The starting design is a 68-residue minibinder that lays two strands among the strands of its target, a bacterial AAA domain-containing protein, and rests a helix alongside. Nothing here rests on measurement; all structures and effects are predicted.

Target: MQKSTYHILLEEAKFVDILQKTAINNLILAPSNLDLTGAEVELVGALGREYRLKRAVQSEKENYDFMIIDCPPSLGLLTINGLCAADSVIIPVQCEYYALEGLTQLHNTIILVKENLNPSLTIEGVLLTMADFRTNLTKEVIQEARNHFHEKVYITVIPRNIRLTEAPSFGQPIALYDQNSLGAQKYEDLSREILGLPLNSKLSAEGAEKNINH

Starting design: RRRRAYRRIFAFARRNGGGDAHVIVVISLPNDDDDDDDDDDLNIFPIKRDGDGVKVIFAFLQTFFASQ

Folding the sequences together gives this model.
């Protein structure tokens, strides 16, 4: 029987025992499955319920450079476990109607978690996505995000780009097709920004620099 | 939504010179009012550091946003 993140939250498996290789070299996966939907109910009365994920991953942190936790969009106990286990948060914000209400709600939750559960928690970055600069909505969302989060908002903005949705559903990287697309270049720029590296000016020095503002 | 059929992706970091992995949680905001609550996913992705950090993060991001 395949063990998953459900089992490590309930202390029924060790983190190392659920790890799987992916098609991407050096990227490992601790997968979830449908059992996870019951985890929040089963943990609701447990002592230390906010810290189950933190405990589960602790012994393996020395073996890796990064650990990225993909939490569901709900602000329930699974998300709290992610926030408690993490050093920092990345918040993708789609440039859509109501995005700012959700961002405010999540920010308040982050503040509460930092104050009560995980004092070292910081915001790694706010990533604006699905941008369509022809619309005032996109401009308004970007401006408001920058007004509240300032330098925490990544310089790289991910445009609405359907070429990325043509990637195989098998988790293969976009590198298997056009690496020179605008979308691929934006993801390279973002990855460099996340790693604290200089942005790539391969496209052109002026073009890359002119896409960095606001 | 199609998140049920496509796994979300995370990454790990190995410390360089004496630190534990830098643990990043990614929280995507709800962007509509559809009641789509059948996919509570919690995936974790370790990443080894080997000089290919940009390439691994790049691949993670492409896959992550393709699943959105």
């Amino acid at each position: 029987m395949q063990k998953s993140t459900y089992h490590i939250l309930l202390e029924e498996a060790k983190f190392v025992d659920i790890l799987q290789k992916t098609a991407i070299n050096n990227l490992i996966l601790a997968p979830s499955n449908l059992d996870l939907t019951g985890a929040e109910v089963e943990l609701v009365g447990a002592l230390g319920r906010e810290y189950r994920l933190k405990r589960a991953v602790q012994s393996e942190k020395e073996n890796y450079d990064f650990m990225i936790i993909d939490c569901p969009p709900s602000l329930g106990l699974l998300t709290i476990n992610g926030l408690c286990a993490a050093d920092s948060v990345i918040i993708p914000v789609q440039c859509e109607y109501y995005a700012l209400e959700g961002l405010t709600q999540l920010h308040n939750t982050i503040i509460l978690v930092k104050e009560n559960l995980n004092p070292s928690l910081t915001i790694e970055g706010v990533l604006l996505t699905m941008a369509d600069f022809r619309t005032n909505l996109t401009k308004e969302v970007i401006q408001e995000a920058r007004n509240h989060f300032h330098e925490k908002v990544y310089i790289t903005v991910i445009p609405r780009n359907i070429r990325l949705t043509e990637a195989p559903s098998f988790g293969q990287p976009i590198a298997l097709y056009d690496q020179n697309s605008l979308g691929a270049q934006k993801y390279e720029d973002l990855s460099r920004e996340i790693l604290g590296l200089p942005l790539n000016s391969k496209l052109s020095a002026e073009g890359a620099e002119k896409n960095i503002n606001h | 939504r199609r998140r049920r059929a496509y796994r979300r992706i995370f990454a790990f970091a190995r410390r360089n010179g004496g630190g534990d992995a830098h643990v990043i949680v990614v929280i995507s905001l709800p962007n509509d009012d559809d009641d789509d609550d059948d996919d509570d996913d919690l995936n974790i992705f370790p990443i080894k550091r080997d000089g290919d950090g940009v390439k691994v993060i790049f691949a993670f991001l492409q896959t992550f946003f393709a699943s959105q």

The binder's first strand (H22 to I27) pairs with the target's backbone along M67 to C71 and S88 to I90. Its second (N43 to I47) runs between target I28 to A30 and D65 to D70, while its second helix lies against target Y187 and L195. Substitutions always refer to the binder, and each mutant is built from and compared with the working design, the best so far.

Binder R15 grazes target D65, L42 touches target L9, L53 and C71, and F58 and F65 both lean on target Y187. Will the target be bound less tightly in the model after R15D/L42N/F58M/F65Y?

Prediction: Yes, far less tightly, with no reliable placement on the target. An acid beside target D65 or a polar group among leucines could hurt, but no single substitution can be blamed.

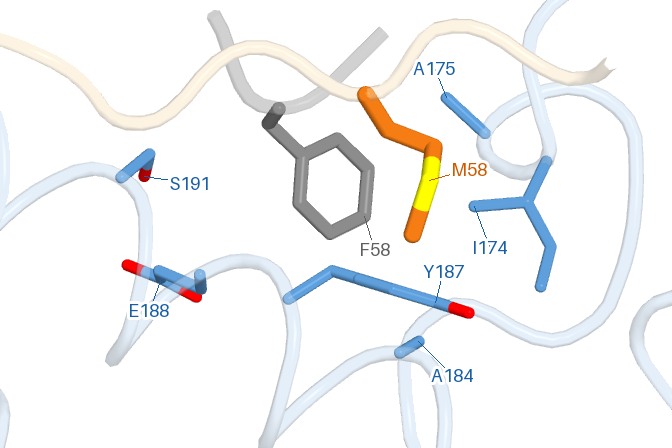
F58M, overlaid on the earlier pose near target A184, Y187 and E188, with the old side chain gray, the new one orange and target residues blue. The close-ups each come from a single predicted structure, whose polar contacts are dashed; some don't hold up in repeat predictions, and the text doesn't count them.

Binder V23 sits among target K61, M67, I69 and A86. Is V23W a neutral change for predicted binding?

Prediction: No, it is severely detrimental, and no dependable pose emerges. Tryptophan is probably too bulky for a site hemmed in by paired strands.

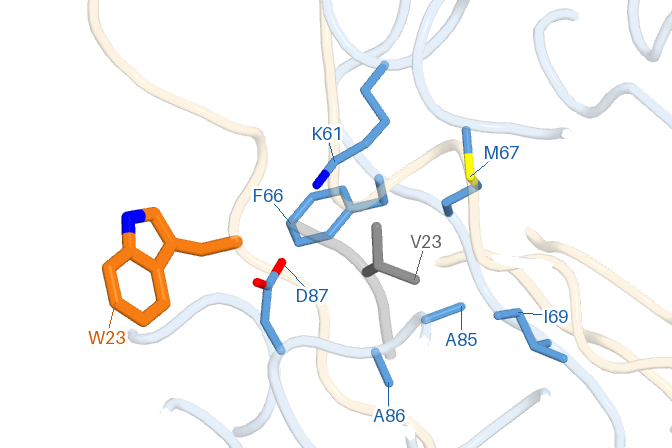
V23W, overlaid on the earlier pose near target M67, I69 and A86.

Binder F58 covers target A175, A184, Y187 and E188. What is the verdict on F58L: tighter, looser or the same in the model?

Prediction: About the same, so the working design stays. Leucine gives up target A184 but keeps the rest, and its backbone hydrogen-bonds to target S191. The ring seems dispensable.

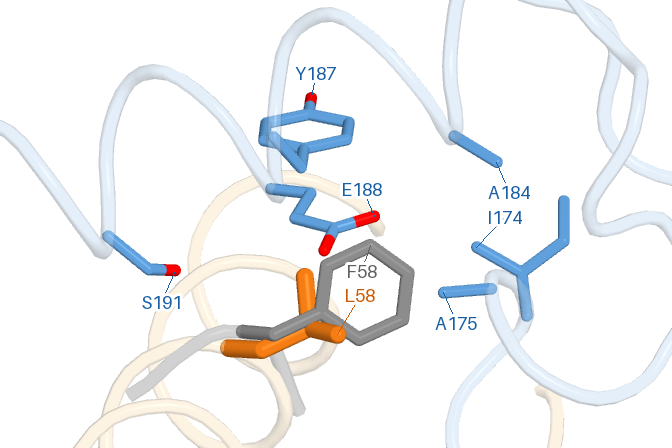
F58L with target A175, Y187, E188 and S191.

Binder A59, in the second helix, touches target I24. What would you expect from A59I?

Prediction: Expect much weaker binding, with no trustworthy pose. The helix may sit too close to the target to admit a larger, branched side chain.

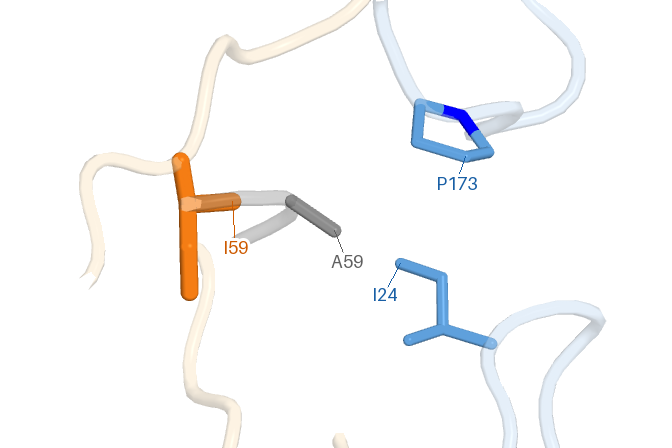
A59I, overlaid on the earlier pose near target I24 and P173.

Binder R49 touches target D65, V54 target L195 and F60 target I68, while A66 has no steady partner. Does R49L/V54T/F60D/A66Y bring stronger predicted binding?

Prediction: No, it roughly matches the working design and is not kept. Binder L49 touches target D65 and F66, T54 loses steady contact, D60 meets target P173, and Y66 brushes target P168. These positions may be tolerant, or gains may offset losses.

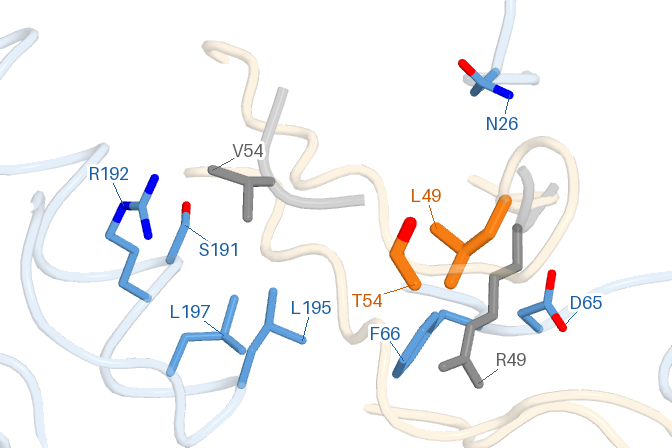
R49L and V54T with target D65, F66 and L195.

Binder K48 pairs its backbone with target N26 and lies against that residue and target Y64. Does K48N weaken or strengthen modelled binding?

Prediction: It weakens it greatly, leaving the pose uncertain. Lysine's long hydrocarbon stem may supply packing that the short asparagine cannot.

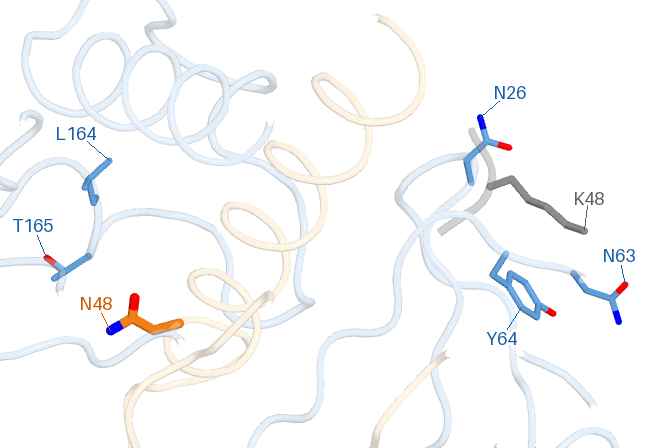
K48N, overlaid on the earlier pose near target N26 and Y64.

Binder V25 nestles among target I69, L83 and V89, and V26 touches target P92. Binder L42 meets target L9 and L53, and F45 target L27 and L29. Will the target be bound less tightly in the model after V25L/V26L/L42M/F45L?

Prediction: Yes, less tightly, and without a convincing pose. All the replacements are hydrophobic, so shape or valine's preference for strands may matter, though their effects cannot be separated.

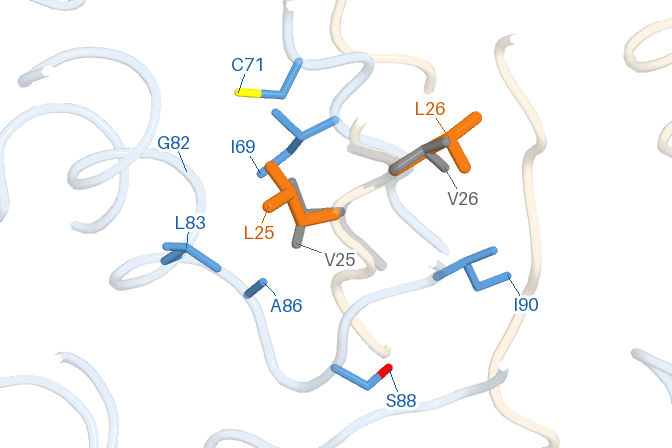
V25L and V26L with target I69, C71, L83 and I90.

Binder F12 touches target F66, and A21 fits against target K61, Y64 and F66. Binder V26 and F45 pair with the target strand spanning I68 to C71. Is F12L/A21L/V26D/F45Q neutral for predicted binding?

Prediction: No, it is very detrimental, and the binder finds no reliable seat. Putting a charge and a polar amide into hydrophobic strand positions is a plausible cause, as is crowding at 21.

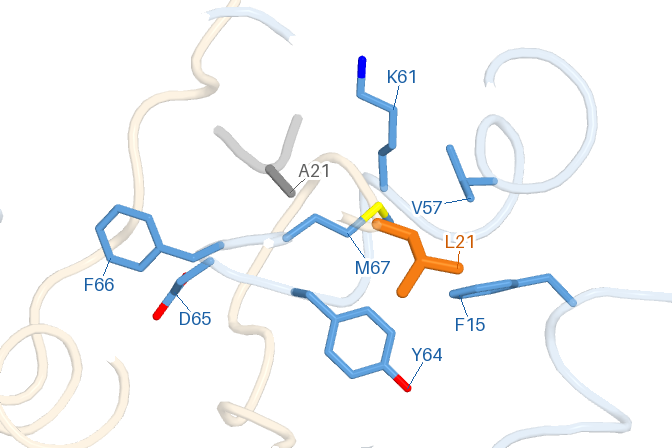
A21L, overlaid on the earlier pose near target K61, Y64 and F66.

Binder P46, in the second strand, touches target F15, I28, L29 and Y64. What is the verdict on P46F: tighter, looser or the same in the model?

Prediction: Much tighter, and this becomes the working design. The ring keeps target F15 and Y64 and reaches target L19, E60 and M67, while backbone pairing with target I28 persists. Phenylalanine probably fills a largely hydrophobic pocket better, and unlike proline it has the backbone NH that suits a strand.

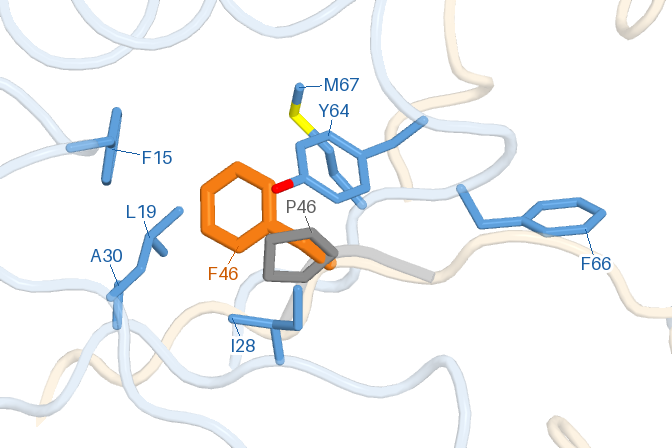
P46F with target F15, L19, I28, Y64 and M67.

Binder R3 has no steady contact, and A21 rests on target K61 and Y64 to M67. Binder I27 sits among target T79, L83, V89 and L106, and F60 touches target L27, I68 and F170. What would you expect from R3H/A21G/I27K/F60I?

Prediction: Expect far weaker binding. Binder H3 stays unengaged, G21 keeps only backbone bonds, and I60 loses target F170. Binder K27 leaves target L83 and V89 and hydrogen-bonds to the backbone of target P72 and P73. A charge in this hydrophobic site is a likely cost, though it is not tested alone.

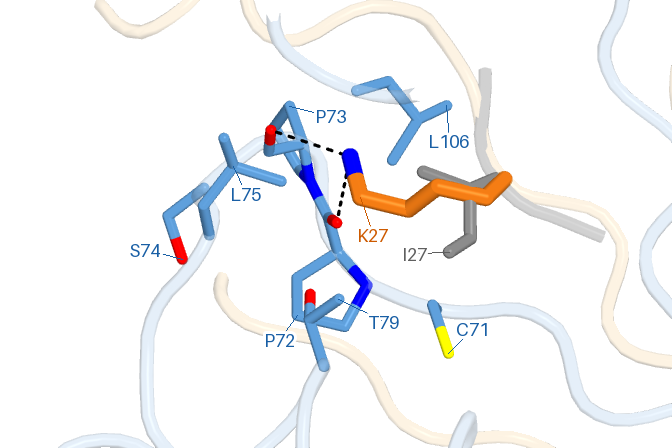
I27K with target P72, P73, T79 and L106.

Binder S28 skims target P73 and P92, P30 touches target P73, L42 target L9, L36 and C71, and I47 target L27, F66 and I68. Does S28V/P30F/L42D/I47Y bring stronger predicted binding?

Prediction: No, binding weakens sharply and no credible pose remains. Aspartate among leucines or a crowded tyrosine could be responsible. Each mutant altering binder L42 has fared worse, but always with other substitutions present.

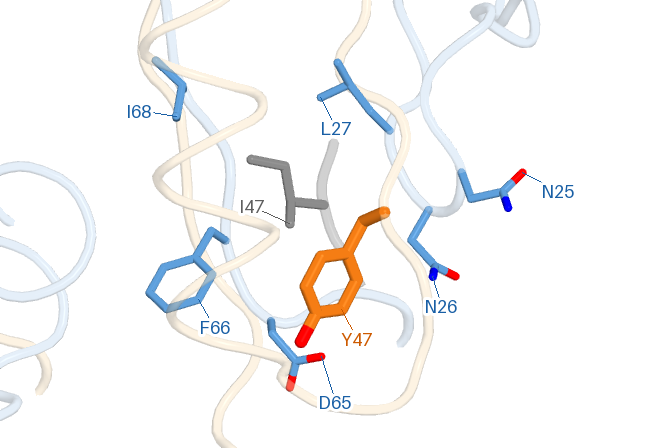
I47Y, overlaid on the earlier pose near target L27, F66 and I68.

Binder F12 now lacks a steady contact, and S28 still skims target P73 and P92. Binder D40 touches target P72 and L78 near the like-charged target E40, and D41 hydrogen-bonds to target S32. Does F12T/S28E/D40F/D41R weaken or strengthen modelled binding?

Prediction: It strengthens it, and all four substitutions join the working design. Binder R41 forms a salt bridge with target D70 and a hydrogen bond to the backbone of target C71. Binder F40 rests on target T37, E28 hydrogen-bonds to target Q94, and T12 remains free. Trading repulsion for attraction probably helps, but the credit belongs to the set.

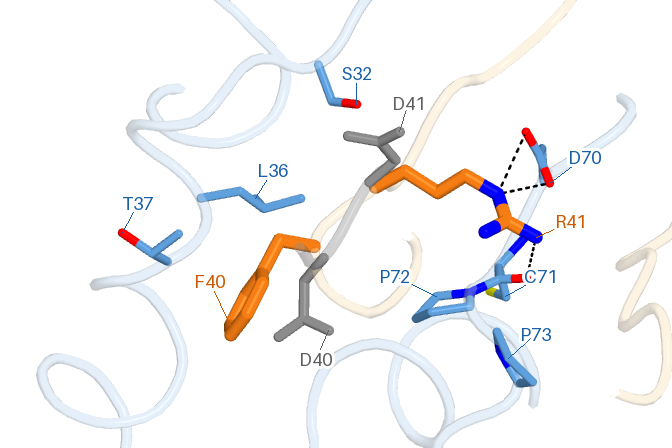
D41R and D40F with target T37, D70, C71 and P72.

Binder I57 lies against target S191 and L195. Will the target be bound less tightly in the model after I57L?

Prediction: Yes, less tightly. Leucine keeps target L195 but trades target S191 for F66. Elsewhere, binder H22 loses its hydrogen bond to target E124, and binder I47 its packing with target I68. The different branching may nudge the fit out of place.

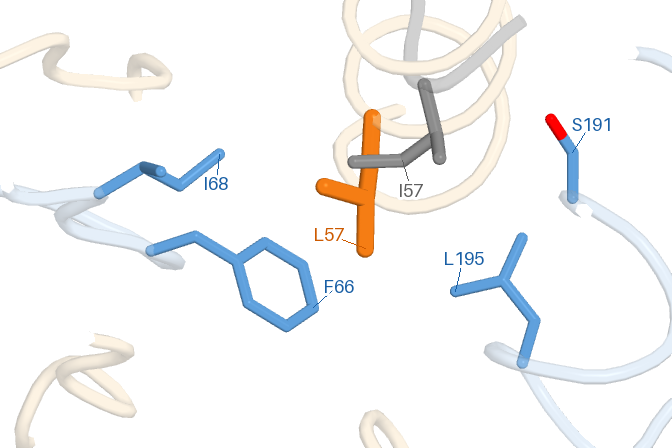
I57L with target F66, S191 and L195.

Binder I44 touches target T5, F15, L53 and I69. Is I44V neutral for predicted binding?

Prediction: Yes, roughly neutral, and isoleucine stays. Valine loses target T5 and L53 but retains target F15, I69 and the backbone pairing with target A30, which apparently suffice.

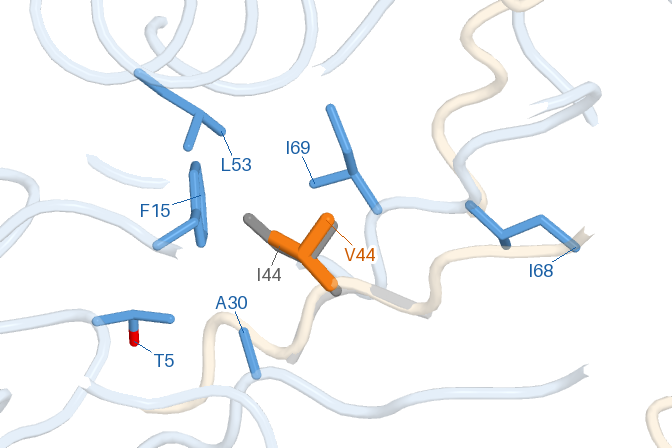
I44V with target T5, F15, A30, L53 and I69.

Binder F10 touches target F66, I194 and L195, N43 hydrogen-bonds to target S32 and D70, and F58 and Q62 meet target Y187. What is the verdict on F10M/N43D/F58Y/Q62Y: tighter, looser or the same in the model?

Prediction: About the same, so none is kept. Binder M10 shifts to target G196, and D43 keeps its bonds to target S32 but puts a like charge beside target D70. Binder Y58 stays on target Y187, while Y62 adds target L164 and Y177, perhaps compensating.

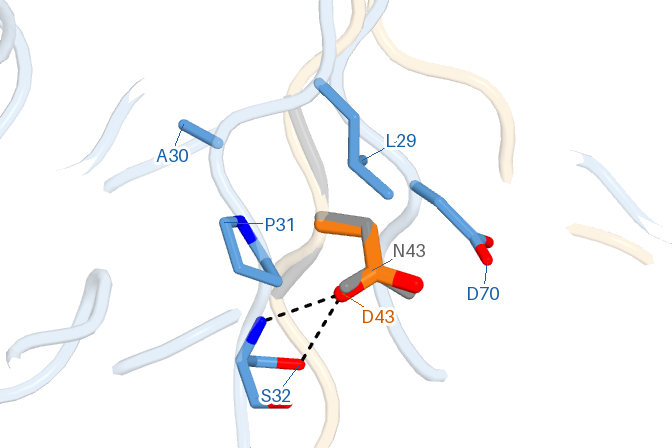
N43D with target L29, S32 and D70.

The best design overall carries F12T/S28E/D40F/D41R/P46F. Its predicted binding is far better than the start's, and its interface is modelled with confidence.

Final design: RRRRAYRRIFATARRNGGGDAHVIVVIELPNDDDDDDDDFRLNIFFIKRDGDGVKVIFAFLQTFFASQ

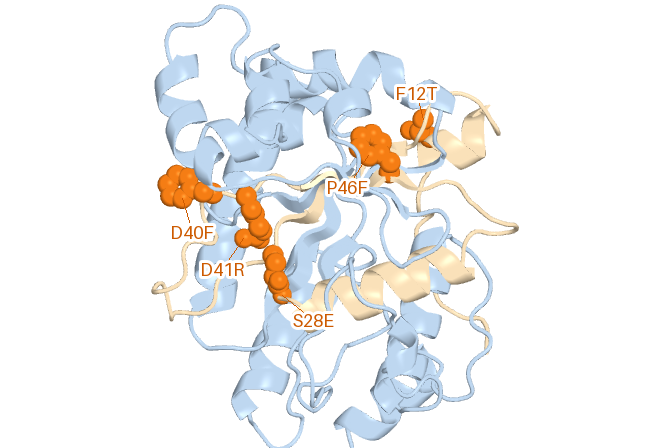
The final complex, target pale blue and binder pale orange, with side chains that differ from the start as orange spheres.

The predictions favor a binder whose two strands pair with the target's backbone and carry well-fitted hydrophobic side chains. The clearest gain is phenylalanine at binder 46, against target F15, L19 and Y64. They also favor valine at binder 23, alanine at 59, lysine at 48 and isoleucine at 57, while 44 accepts valine and 58 leucine.

Evidence from combined substitutions is less certain. It supports keeping the original hydrophobic residues at binder 25, 26, 27, 42, 45 and 47, and combining E28 and F40 with R41, which faces target D70. The predictions discourage extra bulk at binder 23 and 59, a short polar residue at 48 and, more tentatively, charges in the hydrophobic sites around the strands.